# Reshaping a minibinder for a homeodomain-like protein

The starting design is a 64-residue minibinder whose two helices lie across strands and loops of its target, a homeodomain-like domain-containing protein from Geodermatophilaceae. Every structure and binding effect here is computed, and none is measured in a laboratory.

Target: MSGPAVGEHGDPLGADTVWTRDQLTVALLMLFGLARRGGPDTAAAAAELGVSRRTVQRWLRPRADDRAPISSAHAAQVRALAGLDEQVRRDEQRTADYAQDALARIALPKGRGVLPAWREQQWLDQHLVTITELDHGVRQAALTRVTSRSRERGQPNSGTVVGFCVVATRFHAQLLVHELLTQMGPWRIRGRAVAPKQGSTRTWLPGAPDVDLNELAVAHGLR

Starting binder: MSARERLVEEISSLLRAFLRAVGAASSSSSSGGSSASERLERAFRDNLQYLLEEFIDEELRERR

Folding the sequences together gives this model.
């Protein structure tokens, strides 16, 4: 099984995604939260999926292979719960479309396409795209203006930075994040319980391929 | 803020991101820390070069 089927773009967990046990464990943790004993709330997962708690526990039990013994029907239910809704996908596409149009306008001679609001918002300043590894191996993409002081506006040190890339404007950063999230599509997950404010829509499961942000930016003409 | 002052702030921010990444990599005993550190150092150098090239290009543009 070399690759799950992914829609053209923006379908983060395709119907054919085969889950490893570790990925399923993290997915259930993100959907249903942490139990008192540690690990996912298997009772909540069982109730939602219409199975016994013991069945969920068997899915998560360590095994010789790394594949979860979950039926395709239940795997599809988990993917549907974990997937991004249509509003999020439309918003991401709208953001990418706007950024693409903005780059075309910035390229016009003598700055005639640049909107004053972009300068006022400092969107034409250089931006930093980061990939941060959070609890349980979940990874998250973020962008910020390079000169922004994260301690003044953002969260304190949450997670471990595992990749970073400077690009020329906010629009370049938005397009870089968009392409990154497109490539992470099969592993994307919506954090409902554990990390809703950690960019619940820009996160993906452990086990996804590593991405070199600088190479990705060059490949897409963003550097 | 002058272009030079902005560049210093940009480099400082890049350095902070790098130090956060290296600090975490050095603390991890379960992975190849020196290989991860080398990749992070290359990423830092590539980004620093980018910042410097953009600054130089902007300075040359303004001399016209």
């Amino acid at each position: 099984m070399s690759g799950p089927a992914v829609g053209e773009h923006g379908d983060p967990l395709g119907a054919d995604t085969v889950w490893t046990r570790d990925q399923l464990t993290v997915a259930l943790l993100m959907l249903f939260g942490l139990a008192r004993r540690g690990g996912p709330d298997t009772a909540a997962a069982a109730a939602e999926l219409g199975v016994s708690r013991r069945t969920v526990q068997r899915w998560l039990r360590p095994r010789a292979d790394d594949r979860a013994p979950i039926s395709s029907a239940h795997a599809a239910q988990v993917r549907a719960l974990a997937g991004l809704d249509e509003q999020v996908r439309r918003d991401e596409q709208r953001t990418a479309d706007y950024a693409q149009d903005a780059l075309a306008r910035i390229a016009l001679p003598k700055g005639r396409g640049v909107l004053p609001a972009w300068r006022e918002q400092q969107w034409l300043d250089q931006h930093l795209v980061t990939i941060t590894e959070l609890d349980h191996g979940v990874r998250q993409a973020a962008l910020t203006r390079v000169t922004s002081r994260s301690r003044e506006r953002g969260q304190p040190n949450s997670g471990t930075v595992v990749g970073f890339c400077v690009v020329a404007t906010r629009f370049h950063a938005q397009l870089l994040v968009h392409e990154l999230l497109t490539q992470m599509g099969p592993w994307r997950i919506r954090g409902r319980a554990v990390a809703p404010k950690q960019g619940s829509t820009r996160t993906w499961l452990p086990g996804a391929p590593d991405v070199d942000l600088n190479e990705l930016a060059v490949a897409h003409g963003l550097r | 803020m002058s272009a030079r002052e902005r560049l210093v702030e940009e480099i400082s921010s890049l350095l902070r991101a790098f130090l956060r990444a290296v600090g975490a990599a050095s603390s991890s005993s379960s992975s190849g820390g020196s290989s991860a550190s080398e990749r992070l150092e290359r990423a830092f150098r590539d980004n620093l070069q980018y910042l410097l090239e953009e600054f130089i290009d902007e300075e040359l543009r303004e001399r016209r």

The binder's first helix touches the target's Val146, Thr147, Thr160, Val161 and Phe164, while its second lies along Phe164 through Ala168 and reaches Arg223. Throughout, residues numbered up to 64 are the binder's, and higher numbers are the target's. Each step alters the incumbent, the best design so far, and is compared with it.

## Step 1: lysine in place of Ala36, methionine in place of Leu51

What do two longer side chains do?

Result: Computed binding goes up, and both changes are kept. Met51 packs against the target's Val166, as leucine did, while position 36 has no steady contact before or after. Glu10 picks up Thr147. Flexible methionine may fit the valine better, but neither change is tested alone.

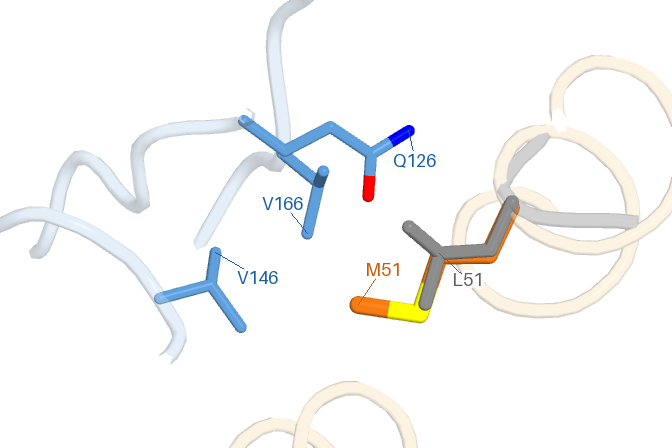
Methionine in place of Leu51 near Gln126, Val146 and Val166, with the old side chain gray, the new one orange and target residues blue. Here and below, any dashes link polar atoms that lie close in one sampled model; a bond that most other predictions lack is treated as absent in the text.

## Step 2: lysine in place of Tyr50

Can a charged chain stand in for a ring?

Result: The variant scores far below the incumbent and has no reliable pose. Tyr50 rests against the target's Val166, Val167 and Arg223 and hydrogen-bonds to the Ala168 backbone. Lysine probably cannot replace that broad surface, and it would bring positive charge near the arginine.

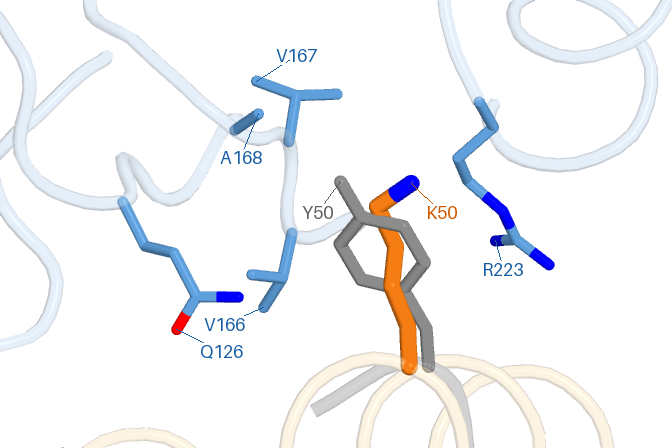
Lysine in place of Tyr50, with Val166, Val167, Ala168 and Arg223.

## Step 3: glutamate in place of Arg20

Does reversing this charge matter?

Result: The change is predicted to be harmless but no help, so it is dropped. Both side chains lean on the target's Val161, suggesting that the contact depends little on charge.

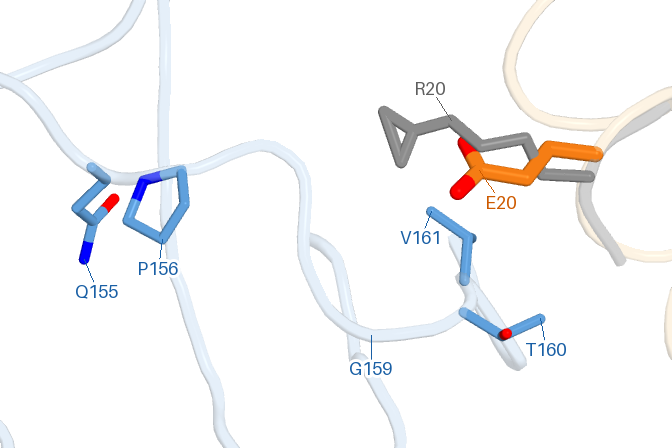
Glutamate in place of Arg20, beside Gly159, Thr160 and Val161.

## Step 4: asparagine in place of Arg6, histidine in place of Ala43

How does one change on each helix fare?

Result: The predicted effect is strongly negative, and the binder's placement becomes uncertain. Arg6 only grazes the target's Thr147, whereas Ala43 sits against Phe164. Crowding by histidine is plausible, though the pairing leaves the cause open.

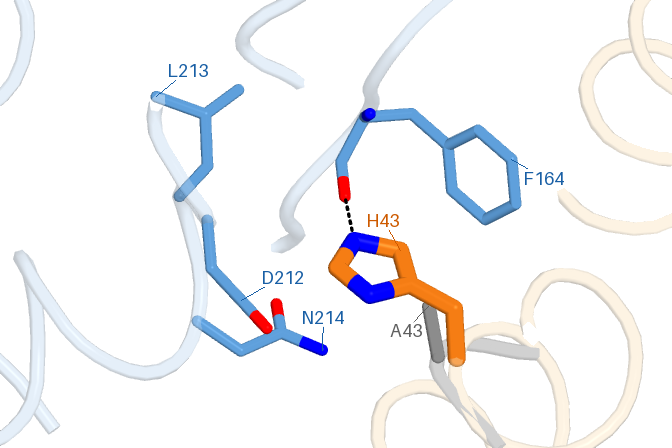
Histidine in place of Ala43, near Phe164, Asp212 and Asn214.

## Step 5: asparagine in place of Arg20, glutamate in place of Asp46

What comes of a shorter amide and a longer acid?

Result: The pair scores above the incumbent and replaces it. Asn20 keeps arginine's contact with the target's Val161 and adds a hydrogen bond to its backbone. Glu46 retains a backbone hydrogen bond with Arg223, and Phe44 now meets Phe164. The added bond may help, but the credit belongs to the pair.

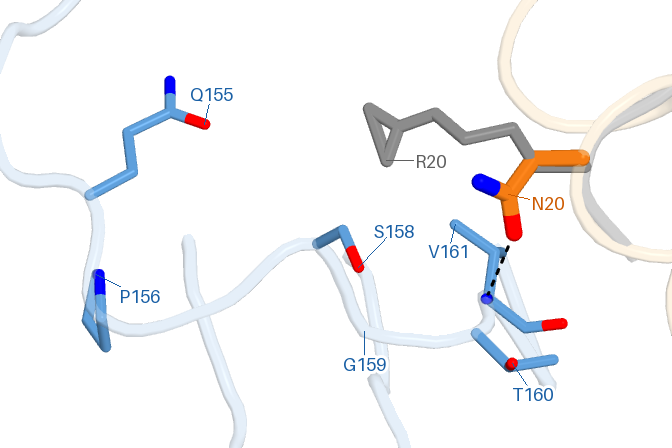
Asparagine in place of Arg20, beside Gly159, Thr160 and Val161.

## Step 6: alanine in place of Glu10, valine in place of Ala21

What if one side chain shrinks while another grows?

Result: Computed binding goes down sharply. Glu10 lies against the target's Val146 and Thr147, which alanine scarcely reaches. Valine at 21 still contacts Val161. Lost packing could be responsible, as could valine's poorer fit in a helix.

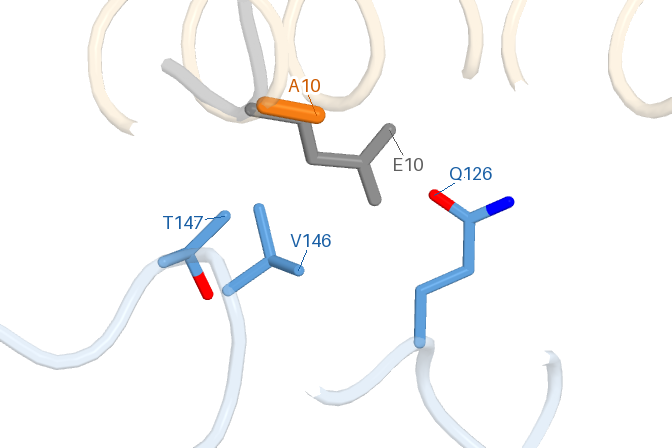
Alanine in place of Glu10, with Gln126, Val146 and Thr147.

## Step 7: phenylalanine in place of Ala17

How does an aromatic ring do here?

Result: The change is predicted to be helpful and joins the incumbent. Alanine touches only the target's Phe164, while phenylalanine also reaches Leu128, Thr130 and Val161. Covering this largely nonpolar strand surface apparently outweighs the losses: Asn20 lets go of Val161, hydrogen bond included, and Phe18 draws back from Phe164.

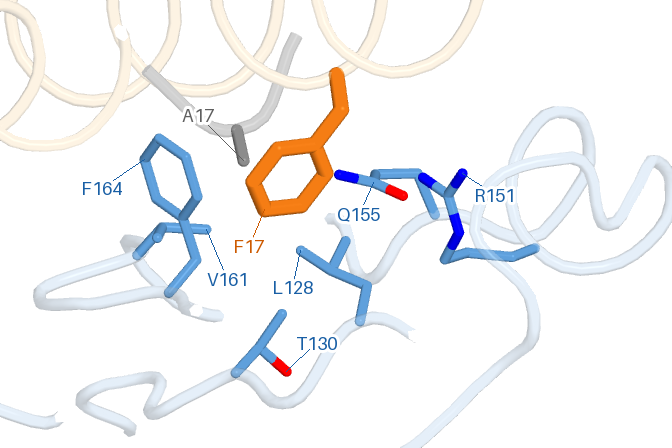
Phenylalanine in place of Ala17, among Leu128, Thr130, Val161 and Phe164.

## Step 8: lysine in place of Arg42, aspartate in place of Glu46

Do swaps that preserve charge register?

Result: The variant scores level with the incumbent, which stays. Neither residue at 42 holds a steady contact. Glu46 by now hydrogen-bonds to the target's Asn214 but sits near the like-charged Asp212. The shorter aspartate gives up both interactions, which may cancel out.

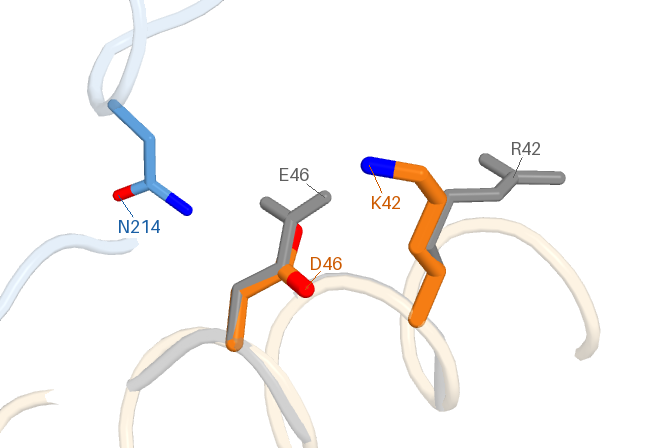
Lysine in place of Arg42 and aspartate in place of Glu46, with Asn214.

## Step 9: histidine in place of Leu40, tryptophan in place of Ala43

How do two rings on the second helix fare?

Result: The pair is predicted to be very harmful, leaving no trustworthy pose. Leu40 covers the target's Val161 and Phe164, and Ala43 also meets Phe164. Histidine may be too polar for this patch, or tryptophan too large.

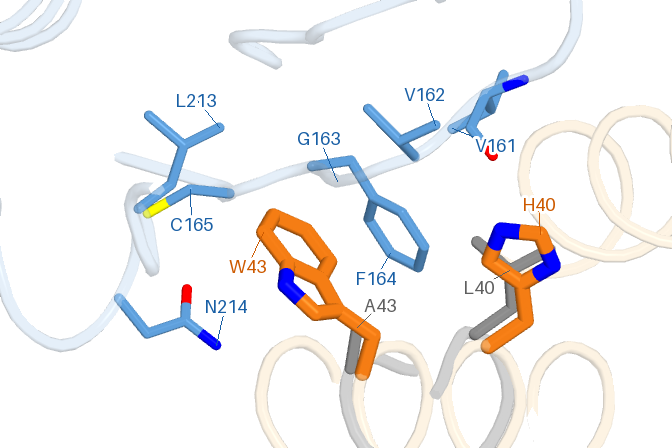
Histidine in place of Leu40 and tryptophan in place of Ala43, overlaid on the earlier pose near Val161 and Phe164.

## Step 10: tyrosine in place of Arg16, phenylalanine in place of Asn47

Can aromatics take over from polar residues?

Result: Computed binding goes down steeply, and no dependable pose emerges. Arg16 forms a salt bridge with the target's Glu152, despite nearby Arg149. Asn47 hydrogen-bonds to Arg223 and to the backbone of Phe164 and Val166. Tyrosine lacks the charge and phenylalanine the amide, so either loss could matter.

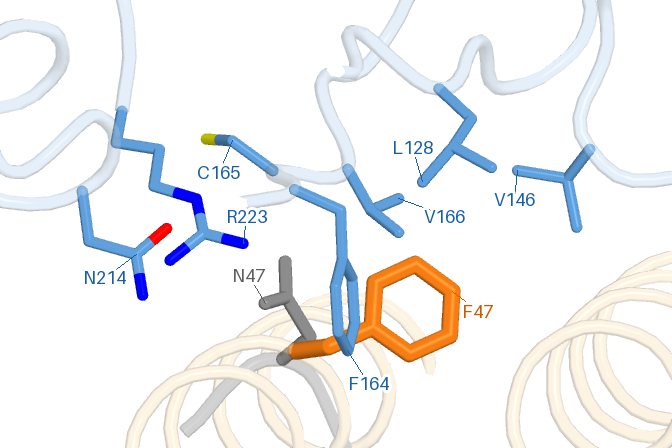
Phenylalanine in place of Asn47, overlaid on the earlier pose near Phe164, Val166 and Arg223.

## Step 11: serine in place of Phe18, proline in place of Ala21

What do serine and proline do to the first helix's fit?

Result: This design scores far below the incumbent. Ser18 contacts the target's Phe164, which Phe18 only brushes, but Pro21 loses alanine's hold on Val161 and just skims Gly159 and Thr160. Proline may distort the helix, and losing the ring may loosen the binder's own packing.

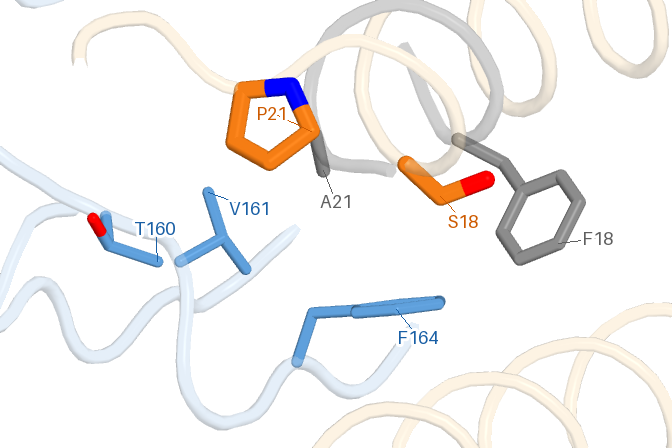
Serine in place of Phe18 and proline in place of Ala21, with Thr160, Val161 and Phe164.

## Step 12: leucine in place of Glu10, leucine in place of Asn47

Does a more hydrophobic face suit this target?

Result: The predicted effect is heavily negative, with the docking unresolved. Glu10 rests on the target's Gln126 and Thr147, both polar. Leucine at 47, like phenylalanine, cannot make asparagine's hydrogen bonds to the strand. That shared loss points to Asn47, although neither step isolates it.

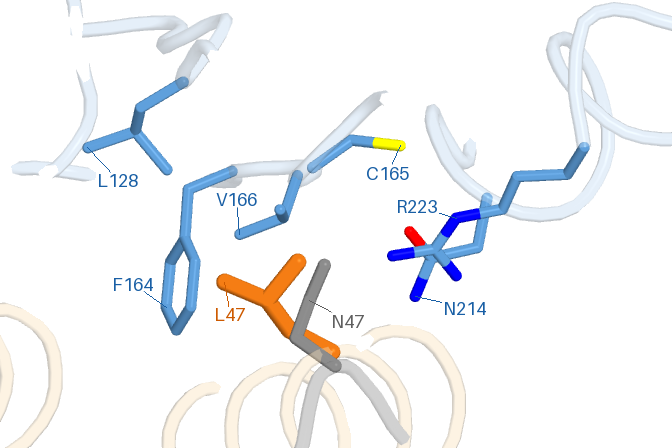
Leucine in place of Asn47, overlaid on the earlier pose near Phe164, Val166 and Arg223.

## Step 13: valine in place of Phe44, asparagine in place of Glu46

What follows from trimming two side chains?

Result: Computed binding holds about steady, and the incumbent remains. Val44 packs against the target's Phe164, which Phe44 hardly reaches at this stage, while Leu14 shifts from Phe164 and Val166 to Val146. Asn46 sheds both the Asn214 hydrogen bond and the repulsion from Asp212, perhaps another even trade.

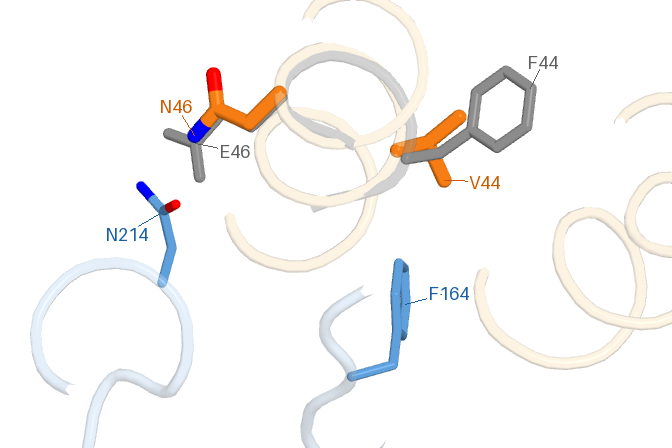
Valine in place of Phe44 and asparagine in place of Glu46, with Phe164 and Asn214.

## Step 14: asparagine in place of Glu10, aspartate in place of Ala43

How do two short polar side chains fare?

Result: The predicted effect is neutral, and neither change is kept. Asn10 trades packing on the target's Gln126 and Thr147 for a hydrogen bond to Gln126 and contact with Val146. Asp43 still touches Phe164 and adds hydrogen bonds to its backbone and to Asn214. Nearness to Asp212 and the loss of Ser13's bond to Glu152 may offset these gains.

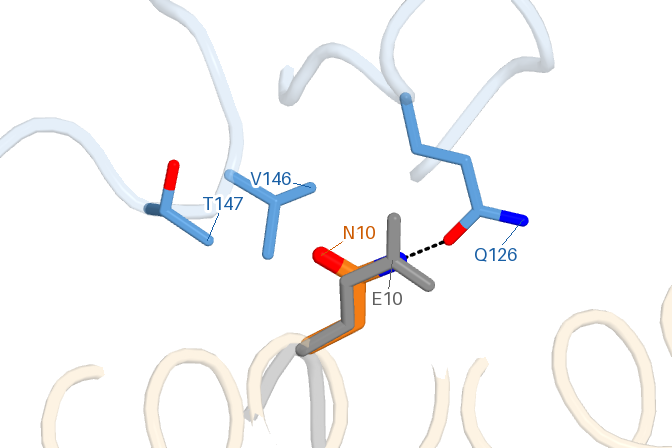
Asparagine in place of Glu10, with Gln126, Val146 and Thr147.

## Step 15: valine in place of Ala43, arginine in place of Glu46

What about a branched residue and a reversed charge?

Result: Together they are predicted to be very harmful, and the model cannot place the binder with confidence. Valine may crowd the target's Phe164 without aspartate's compensating hydrogen bonds. Arginine might suit Asp212, but it displaces the glutamate bonded to Asn214 and could repel Arg223.

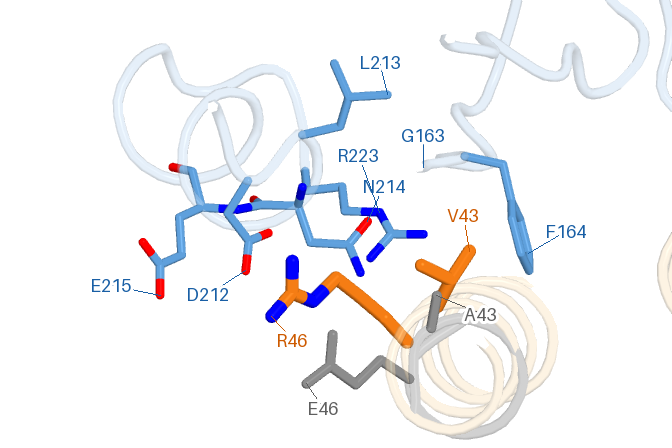
Valine in place of Ala43 and arginine in place of Glu46, overlaid on the earlier pose near Phe164, Asp212, Asn214 and Arg223.

## The final design

The best design comes from step 7 and carries Phe17, Asn20, Lys36, Glu46 and Met51. Its predicted binding is far above the start's, and its interface is modelled with confidence.

Final binder: MSARERLVEEISSLLRFFLNAVGAASSSSSSGGSSKSERLERAFRENLQYMLEEFIDEELRERR

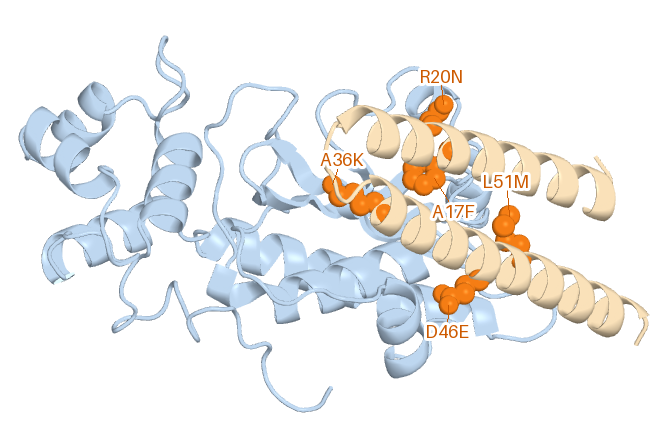
The final complex, with the target pale blue, the binder pale orange and side chains that differ from the start as orange spheres.

## What this target wants

The predictions favor nonpolar cover for the target's Val161, Phe164 and Val166, supplied by the binder's Leu14, Phe17, Ala21, Leu40 and Met51. The ring at 17, which extends to Leu128 and Thr130, is the only gain traced to a single change. They also favor Tyr50 against Val166, Val167 and Arg223, and an asparagine at 47 to hydrogen-bond with the strand backbone.

Around that core, a polar side chain long enough to reach Gln126 appears to suit position 10, and alanine or aspartate suits 43. Arg16 and Arg39 form salt bridges with the target's Glu152 and Asp210. Position 46 accepts glutamate, aspartate or asparagine.

The clearest thing to avoid is lysine at 50. Hydrophobic replacements at 47, rings or valine at 43, and valine or proline at 21 also score poorly, though each is tried only alongside another change.